Nanobody variants against bacteriophage lambda head decoration protein D from Bacillota

Target sequence: MFLKKKQTYQNDPSFISSYHSISRTRTATQDMGKEIGGKIILKAGSVYPANDETAEGIVVNDVDLTNGGYPVAVLVEGYVYEDRLPEEVTPEAKAVLKEIKFEAYNHGGE

Starting nanobody, numbered sequentially along the chain: QVQLVESGGGLVQAGGSLRLSCAASGAIHKINMMTWFRQAPGKEREFVAAVEVEDGDTTYLPSVKGRFTISRDNAKNTVYLQMSSLKPEDTAVYYCGGMNFIFGRGFKVEDYWGQGTQVTVSS

Backbone model:
Amino acid sequence: MFLKKKQTYQNDPSFISSYHSISRTRTATQDMGKEIGGKIILKAGSVYPANDETAEGIVVNDVDLTNGGYPVAVLVEGYVYEDRLPEEVTPEAKAVLKEIKFEAYNHGGE
Amino acid sequence: QVQLVESGGGLVQAGGSLRLSCAASGAIHKINMMTWFRQAPGKEREFVAAVEVEDGDTTYLPSVKGRFTISRDNAKNTVYLQMSSLKPEDTAVYYCGGMNFIFGRGFKVEDYWGQGTQVTVSS
Repeated sequence: MFLKKKQTYQNDPSFISSYHSISRTRTATQDMGKEIGGKIILKAGSVYPANDETAEGIVVNDVDLTNGGYPVAVLVEGYVYEDRLPEEVTPEAKAVLKEIKFEAYNHGGE
Repeated sequence: QVQLVESGGGLVQAGGSLRLSCAASGAIHKINMMTWFRQAPGKEREFVAAVEVEDGDTTYLPSVKGRFTISRDNAKNTVYLQMSSLKPEDTAVYYCGGMNFIFGRGFKVEDYWGQGTQVTVSS
């Protein structure tokens, strides 16, 4: 059965530190995801499209790519708590993500 | 409210071509991504192609890349899927999708779908 309309709501993820951010829609592809429990998942907080000098932004929502590509929200401007991301953002990616400020949420206990 | 109406499906011989159309109406200015998905009998729905409305970026299922082309006519609010070199395994119901990503405190996604159009590729 095919649904004619579907709505999905999600709160901002914990790694977004600013009220004012800019996100854009992109297509995620299977090569961007990780196999988890028999599915291919692109985790929120991943660098899109890759964690290198091609970076465009930070994935805002988990997306299931098991059956191929799917639309995803990508933060392209704003403030991000780097220590809340699933992976460290490489220096190469940070160099091209000029509109994203990477901060630490947790400064203590280091 | 967004409505999507697919057309252009039919029966075609292997190696042939078809052009699917998806006409969008209603609050279409909010749609930021248009997609095609397909579903063959007994299988899960499968991504085929997408086009980002604002910048025209396209993405394809690897098995159709080079054979299928997604395109958009802004003036007509219509997205197309040009299918060439069709194979029996392309047989499916093809669904047009439109996505409205709404950003703010959190985000909301509104997905709109057509009723589908049958494509049958005979050998």

All structures and binding outcomes below were computed from models of the complex, not measured.

(1) Benchmarked against the starting design, the T59V/F107H variant ranked lower for predicted binding. In the binder, CDR2 Thr59 had rested against target Thr27, while CDR3 Phe107 had packed against target Gln10 and Asn61 and hydrogen-bonded to Gln10, backbone to backbone. The variant could not be placed reliably, so neither mutation could be singled out.

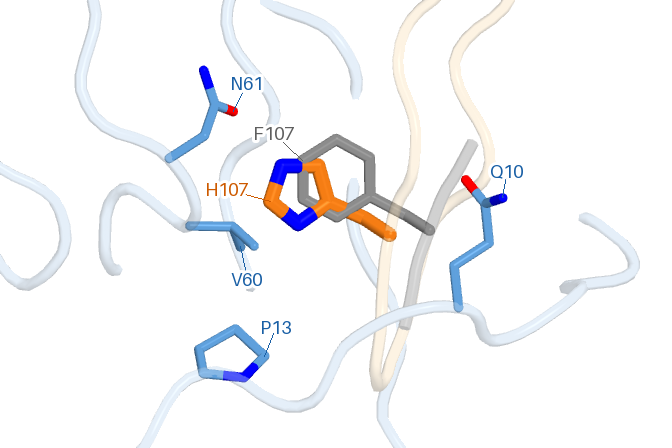
F107H near target Gln10, Pro13, Val60 and Asn61, with the old side chain gray, the new one orange and target residues blue. Only one of the repeated predictions is pictured each time, with dashes for its possible hydrogen bonds; the text counts only contacts that most of the models share.

(2) With F107K/Y112L, binding was expected to be poorer than that of the starting design. The mutations removed the CDR3 rings that had lain against target Gln10 and Asn61 (Phe107) and Lys5 (Tyr112). No dependable binding position emerged. Lost aromatic packing was a plausible cause, and the starting design remained the current lead.

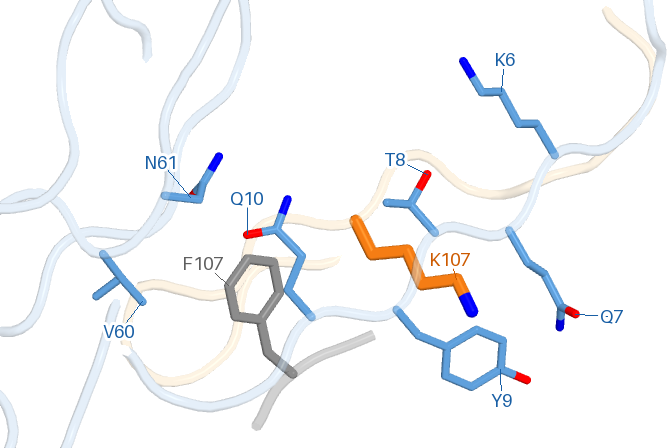
F107K laid onto the earlier design's pose, near target residues Lys6 to Gln10, Val60 and Asn61.

(3) M99F/V109M, compared with the current lead, was predicted to enhance affinity. In CDR3, Met99 had packed against target Pro71, whereas Phe99 covered Tyr70 as well. Met109 kept the backbone hydrogen bond to target Thr8 and added packing there, and binder Phe103 gained contact with target Arg24. Fuller nonpolar coverage probably helped, although the mutations' shares were unresolved. Both were carried forward.

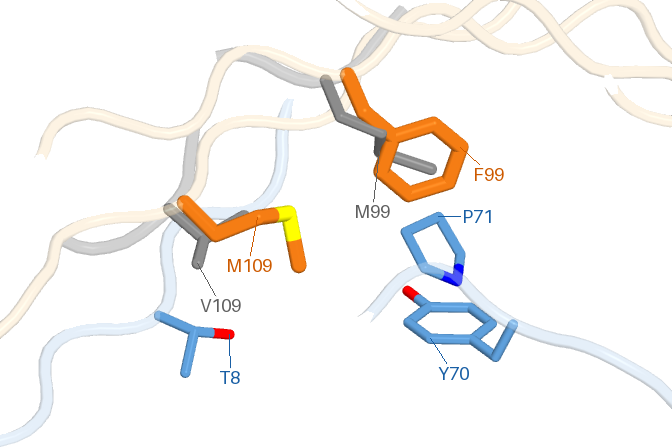
V109M and M99F with target Thr8, Tyr70 and Pro71.

(4) For F103L, the result was essentially unchanged predicted binding. CDR3 Phe103 had contacted target Ser23, Arg24 and Ala73. Leucine kept Ser23 and exchanged the others for the nonpolar Ile16 and Val60. Elsewhere, binder Phe107 gained target Ala73, while binder Phe47 and Phe101 lost contacts with target Asn67 and Thr25, respectively. Gains and losses apparently balanced, and the lead was retained.

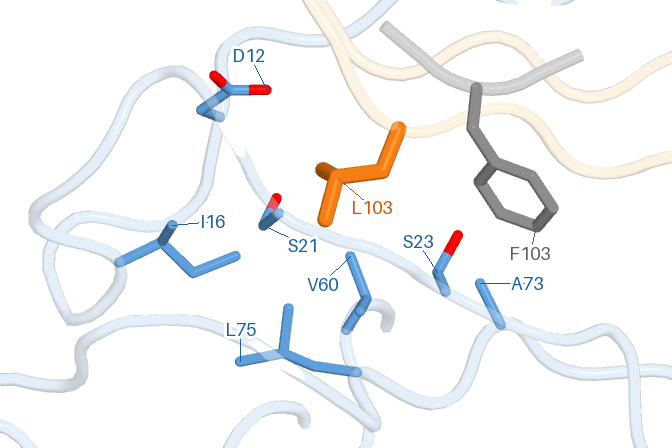
F103L among target residues including Ile16, Ser23, Val60 and Ala73.

(5) Benchmarked against the current lead, M33G/Y112D ranked far lower for predicted binding. CDR1 Met33 had spanned target Thr25, Arg26, Thr27 and Pro71, and binder Tyr112 had leaned on target Lys5. Neither replacement held a stable contact, and the nanobody bound differently in the model. Glycine has no side chain to cover such a patch, and aspartate did not pair steadily with Lys5 despite its opposite charge.

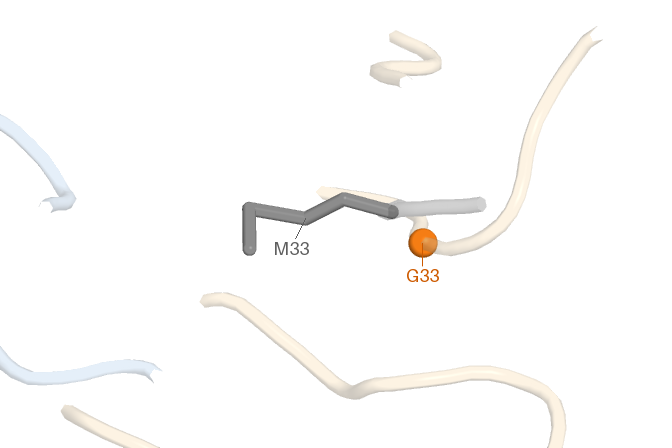
M33G with the old binder laid onto the new pose and no target residue close enough to be drawn.

(6) With F99I, binding was likely to be poorer than that of the current lead. Isoleucine kept the contact with target Pro71 but lost Tyr70. This single mutation suggested that hydrophobicity alone was insufficient at binder position 99, where a flat ring could reach both target residues. Phe99 was kept.

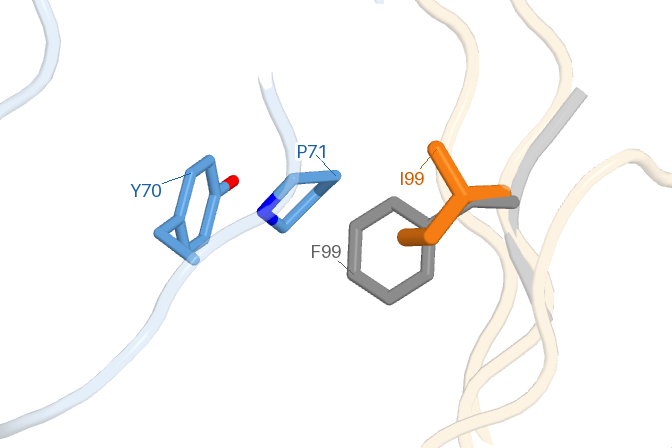
F99I beside target Tyr70 and Pro71.

(7) D55Q/F103M, compared with the current lead, was predicted to reduce affinity. CDR2 Asp55 had formed salt bridges with target Arg24 and Arg26, whereas neutral glutamine only grazed Arg24. Binder Met103 retained target Ser23 and Ala73 but not Arg24, and binder Met33 and Phe47 also lost contacts. The missing charge was a likely contributor, though it was not tested alone.

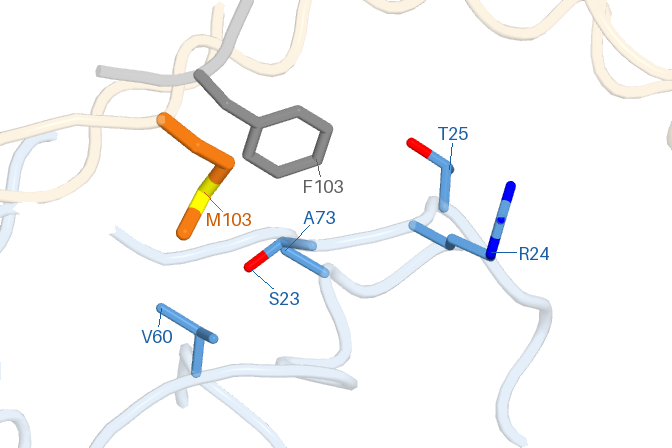
F103M near target Ser23, Arg24, Thr25, Val60 and Ala73.

(8) For F99R, the result was much poorer predicted binding. The ring that had covered target Tyr70 and Pro71 gave way to a long, positively charged side chain, and no credible arrangement of the complex was found. Burying a charge against this largely nonpolar patch was presumably costly.

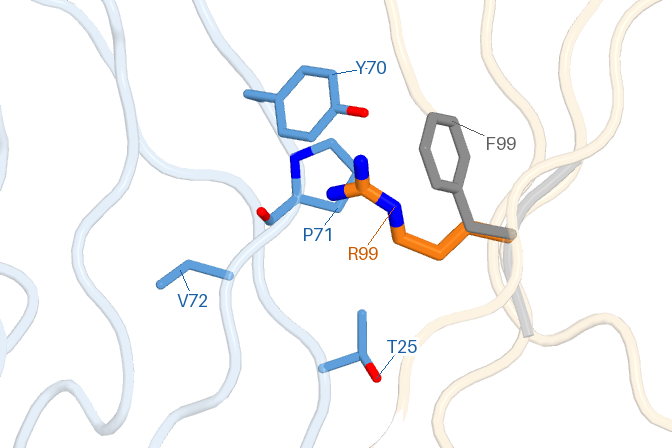
F99R laid onto the earlier design's pose, near target Thr25, Tyr70, Pro71 and Val72.

(9) Benchmarked against the current lead, R105L/F107D ranked far lower for predicted binding. CDR3 Arg105 had hydrogen-bonded to target Tyr9 and Tyr19, but leucine only packed against Tyr19. Binder Asp107 lost the backbone bond to target Gln10 and the firm packing on Gln10, Val60 and Asn61. The nanobody shifted, and its Gly106 released target Asp12. Together, the mutations appeared to loosen this stretch of CDR3.

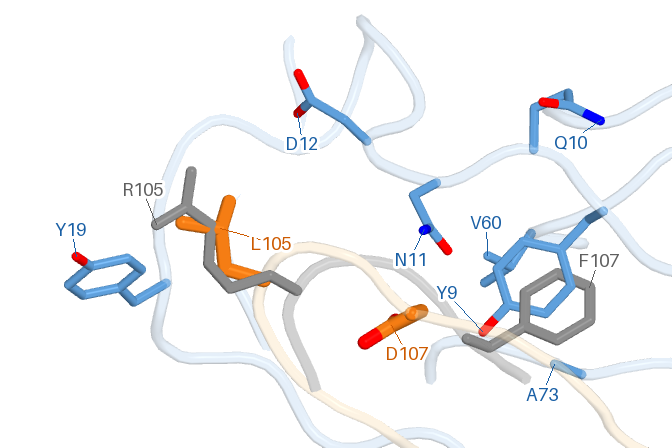
F107D and R105L near target residues including Tyr9, Gln10, Asp12, Tyr19 and Val60.

(10) With F103H/M109T, binding was likely to be comparable to that of the current lead. Binder His103 gave up packing on target Arg24 and Ala73, but hydrogen-bonded to Asp12 and Ser23 and contacted Val60. Binder Thr109 kept the backbone bond to target Thr8 and replaced packing with further hydrogen bonding, while binder Arg105 lost its packing on target Tyr19. Both mutated sites seemed to accept polar side chains with suitable partners, but neither mutation was carried forward.

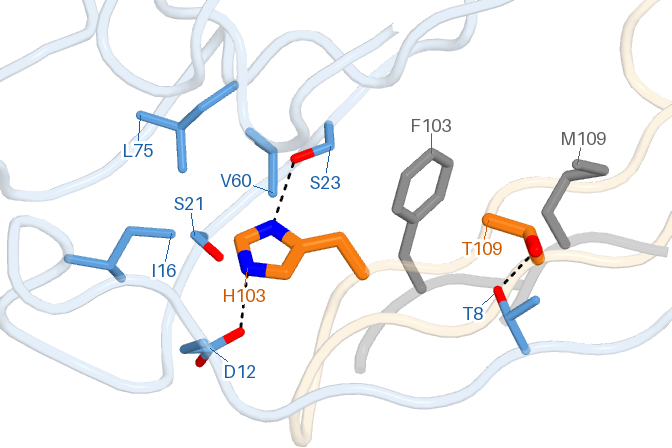
F103H and M109T near target residues including Thr8, Asp12, Ser23 and Val60.

(11) N32T/F103L, compared with the current lead, was predicted to enhance affinity. CDR1 Asn32 had made only marginal contact with target Thr25 in the lead, whereas threonine hydrogen-bonded to it. Binder Leu103 left target Ser23, Arg24 and Ala73 for Ile16 and Val60. Because F103L alone had been neutral in the same background, the gain probably came from Thr32 or from the combination. Both mutations entered the lead.

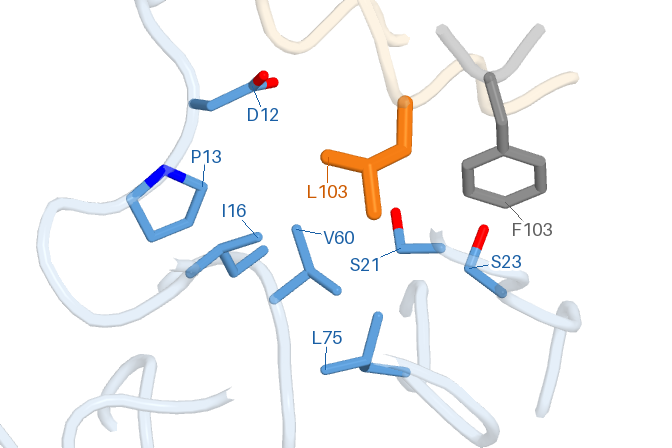
F103L near target residues including Pro13, Ile16, Ser23 and Val60.

(12) For E52Y, the result was much poorer predicted binding. CDR2 Glu52 had packed against target Arg26 and formed a salt bridge with it. With tyrosine, the model failed to settle on a convincing complex. The bulky, neutral ring could not replace the charge pairing and may also have crowded the site.

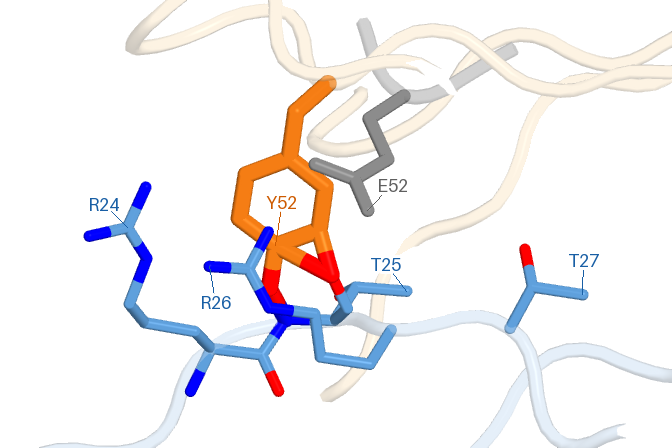
E52Y beside target Arg24, Thr25, Arg26 and Thr27.

(13) Benchmarked against the current lead, D111E ranked higher for predicted binding. CDR3 Glu111 preserved the backbone bond and packing with target Lys6. It also hydrogen-bonded to target Tyr70, as Asp111 had in the starting design but not in the lead. The extra methylene probably brought the carboxylate within easier reach. Framework Arg45 and Tyr95 regained contact with target Phe2, and the binder Arg105 backbone bonded to target Asp12. This variant became the lead.

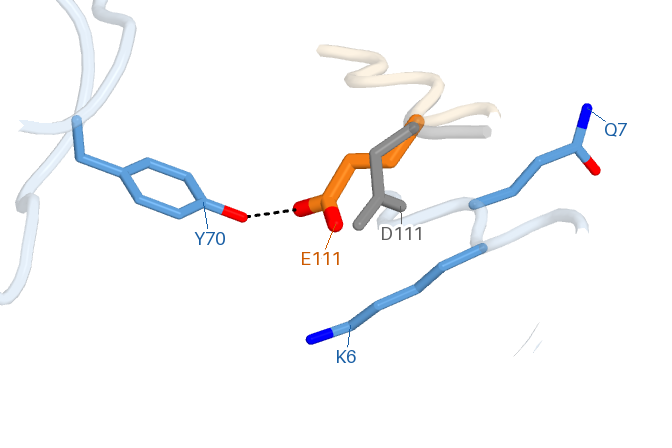
D111E with target Lys6, Gln7 and Tyr70.

(14) With F99Q/G104L, binding was likely to be far poorer than that of the current lead. Binder Gln99 touched target Pro71 but not Tyr70, as isoleucine had. The backbone of CDR3 Gly104 had hydrogen-bonded to target Asp12, whereas leucine made no lasting contact. Its neighbors Leu103 and Arg105 lost target Ile16 and Asp12, respectively. The loop may have needed glycine's flexibility, although the change at position 99 confounded that reading.

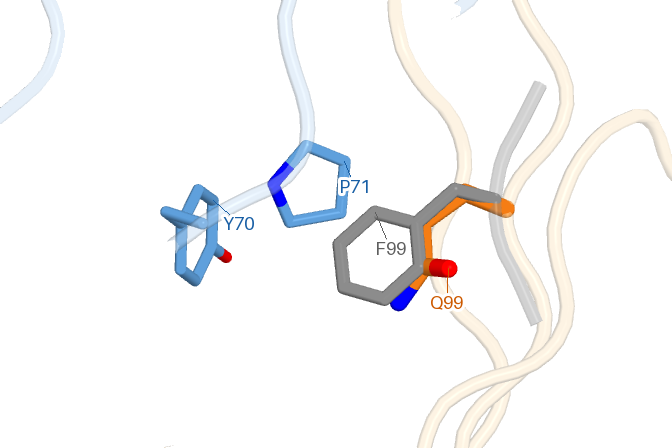
F99Q beside target Tyr70 and Pro71.

(15) A50L/D55F, compared with the current lead, was predicted to reduce affinity sharply. CDR2 Ala50 had only brushed target Thr27, and leucine packed against both Thr27 and Pro71. However, binder Phe55 forfeited the salt bridge to target Arg26. Binder Thr32 also lost its bond to target Thr25, and binder Leu103 moved from Ile16 and Val60 to Ser23. The added packing did not offset these losses, and the larger leucine may itself have displaced nearby contacts.

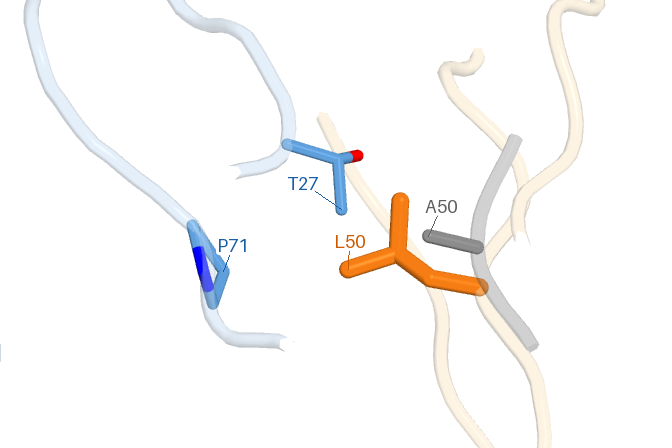
A50L against target Thr27 and Pro71.

(16) For T59L/F101E, the result was much poorer predicted binding. Binder Leu59 kept target Thr27 and added Thr29. CDR3 Phe101 had covered target Thr25, Pro71, Val72 and Ala73, whereas glutamate hydrogen-bonded to Thr25 and packed only on Ala73. Binder Leu103 and Arg105 lost contacts too. Placing a charge on this mostly nonpolar surface was the likelier cause, though T59L could not be excluded.

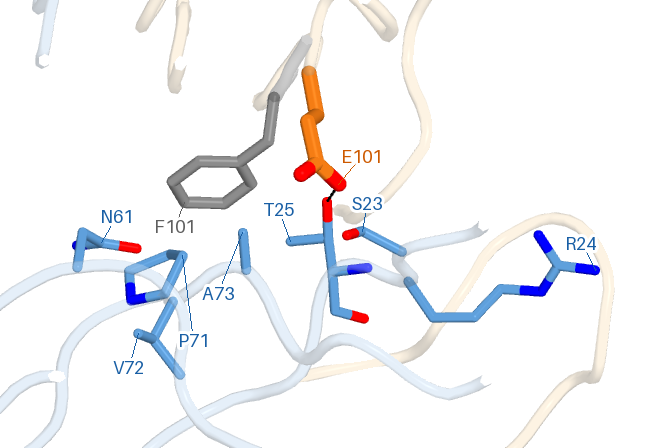
F101E near target residues including Thr25, Pro71, Val72 and Ala73.

(17) Benchmarked against the current lead, Y112F ranked about equally for predicted binding. Phenylalanine packed against target Lys5 as tyrosine had, suggesting that the hydroxyl was dispensable. Binder Glu110 gained a salt bridge to Lys5, but binder Lys30 brought a like charge near it, and framework Arg45, Tyr95 and Trp113 lost target Phe2. The lead was retained.

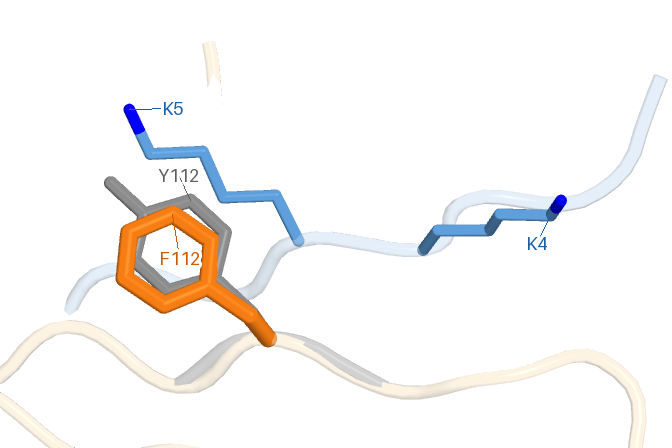
Y112F beside target Lys4 and Lys5.

The best design overall was variant 13, which carried N32T/M99F/F103L/V109M/D111E. Its interface was modeled with confidence, and it was predicted to bind far better than the starting nanobody.

Final sequence: QVQLVESGGGLVQAGGSLRLSCAASGAIHKITMMTWFRQAPGKEREFVAAVEVEDGDTTYLPSVKGRFTISRDNAKNTVYLQMSSLKPEDTAVYYCGGFNFILGRGFKMEEYWGQGTQVTVSS

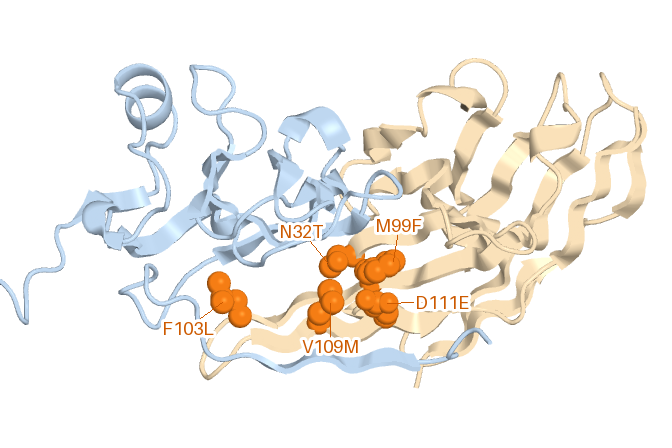
The whole final complex, with the target pale blue, the binder pale orange and the side chains that differ from the start as orange spheres.

The predictions favored a binder whose CDR3 ran along the target's N-terminal strand, with binder residues 107, 109, 111 and 113 pairing backbones with target Gln10, Thr8, Lys6 and Lys4. Nonpolar side chains covered the adjoining surface: Phe99 on target Tyr70 and Pro71, Phe101 on Pro71 to Ala73, Phe107 near Val60 and Asn61, and Met33 across Thr25 to Thr27. The favored polar groups were binder Glu52 and Asp55 facing target Arg26, Glu111 reaching target Tyr70, and probably Thr32 at target Thr25. Binder position 103 tolerated phenylalanine, leucine or histidine, position 109 methionine or threonine, and position 112 either tyrosine or phenylalanine.

Single mutations argued most directly against isoleucine or arginine in place of binder Phe99, and against tyrosine in place of Glu52. Paired mutations suggested, less certainly, avoiding charges at binder positions 101 and 107, loss of the acid at 55 or the ring at 112, and replacement of Met33, Gly104 or Arg105. Added contacts were not favored when they came at the expense of these packing sites and salt bridges.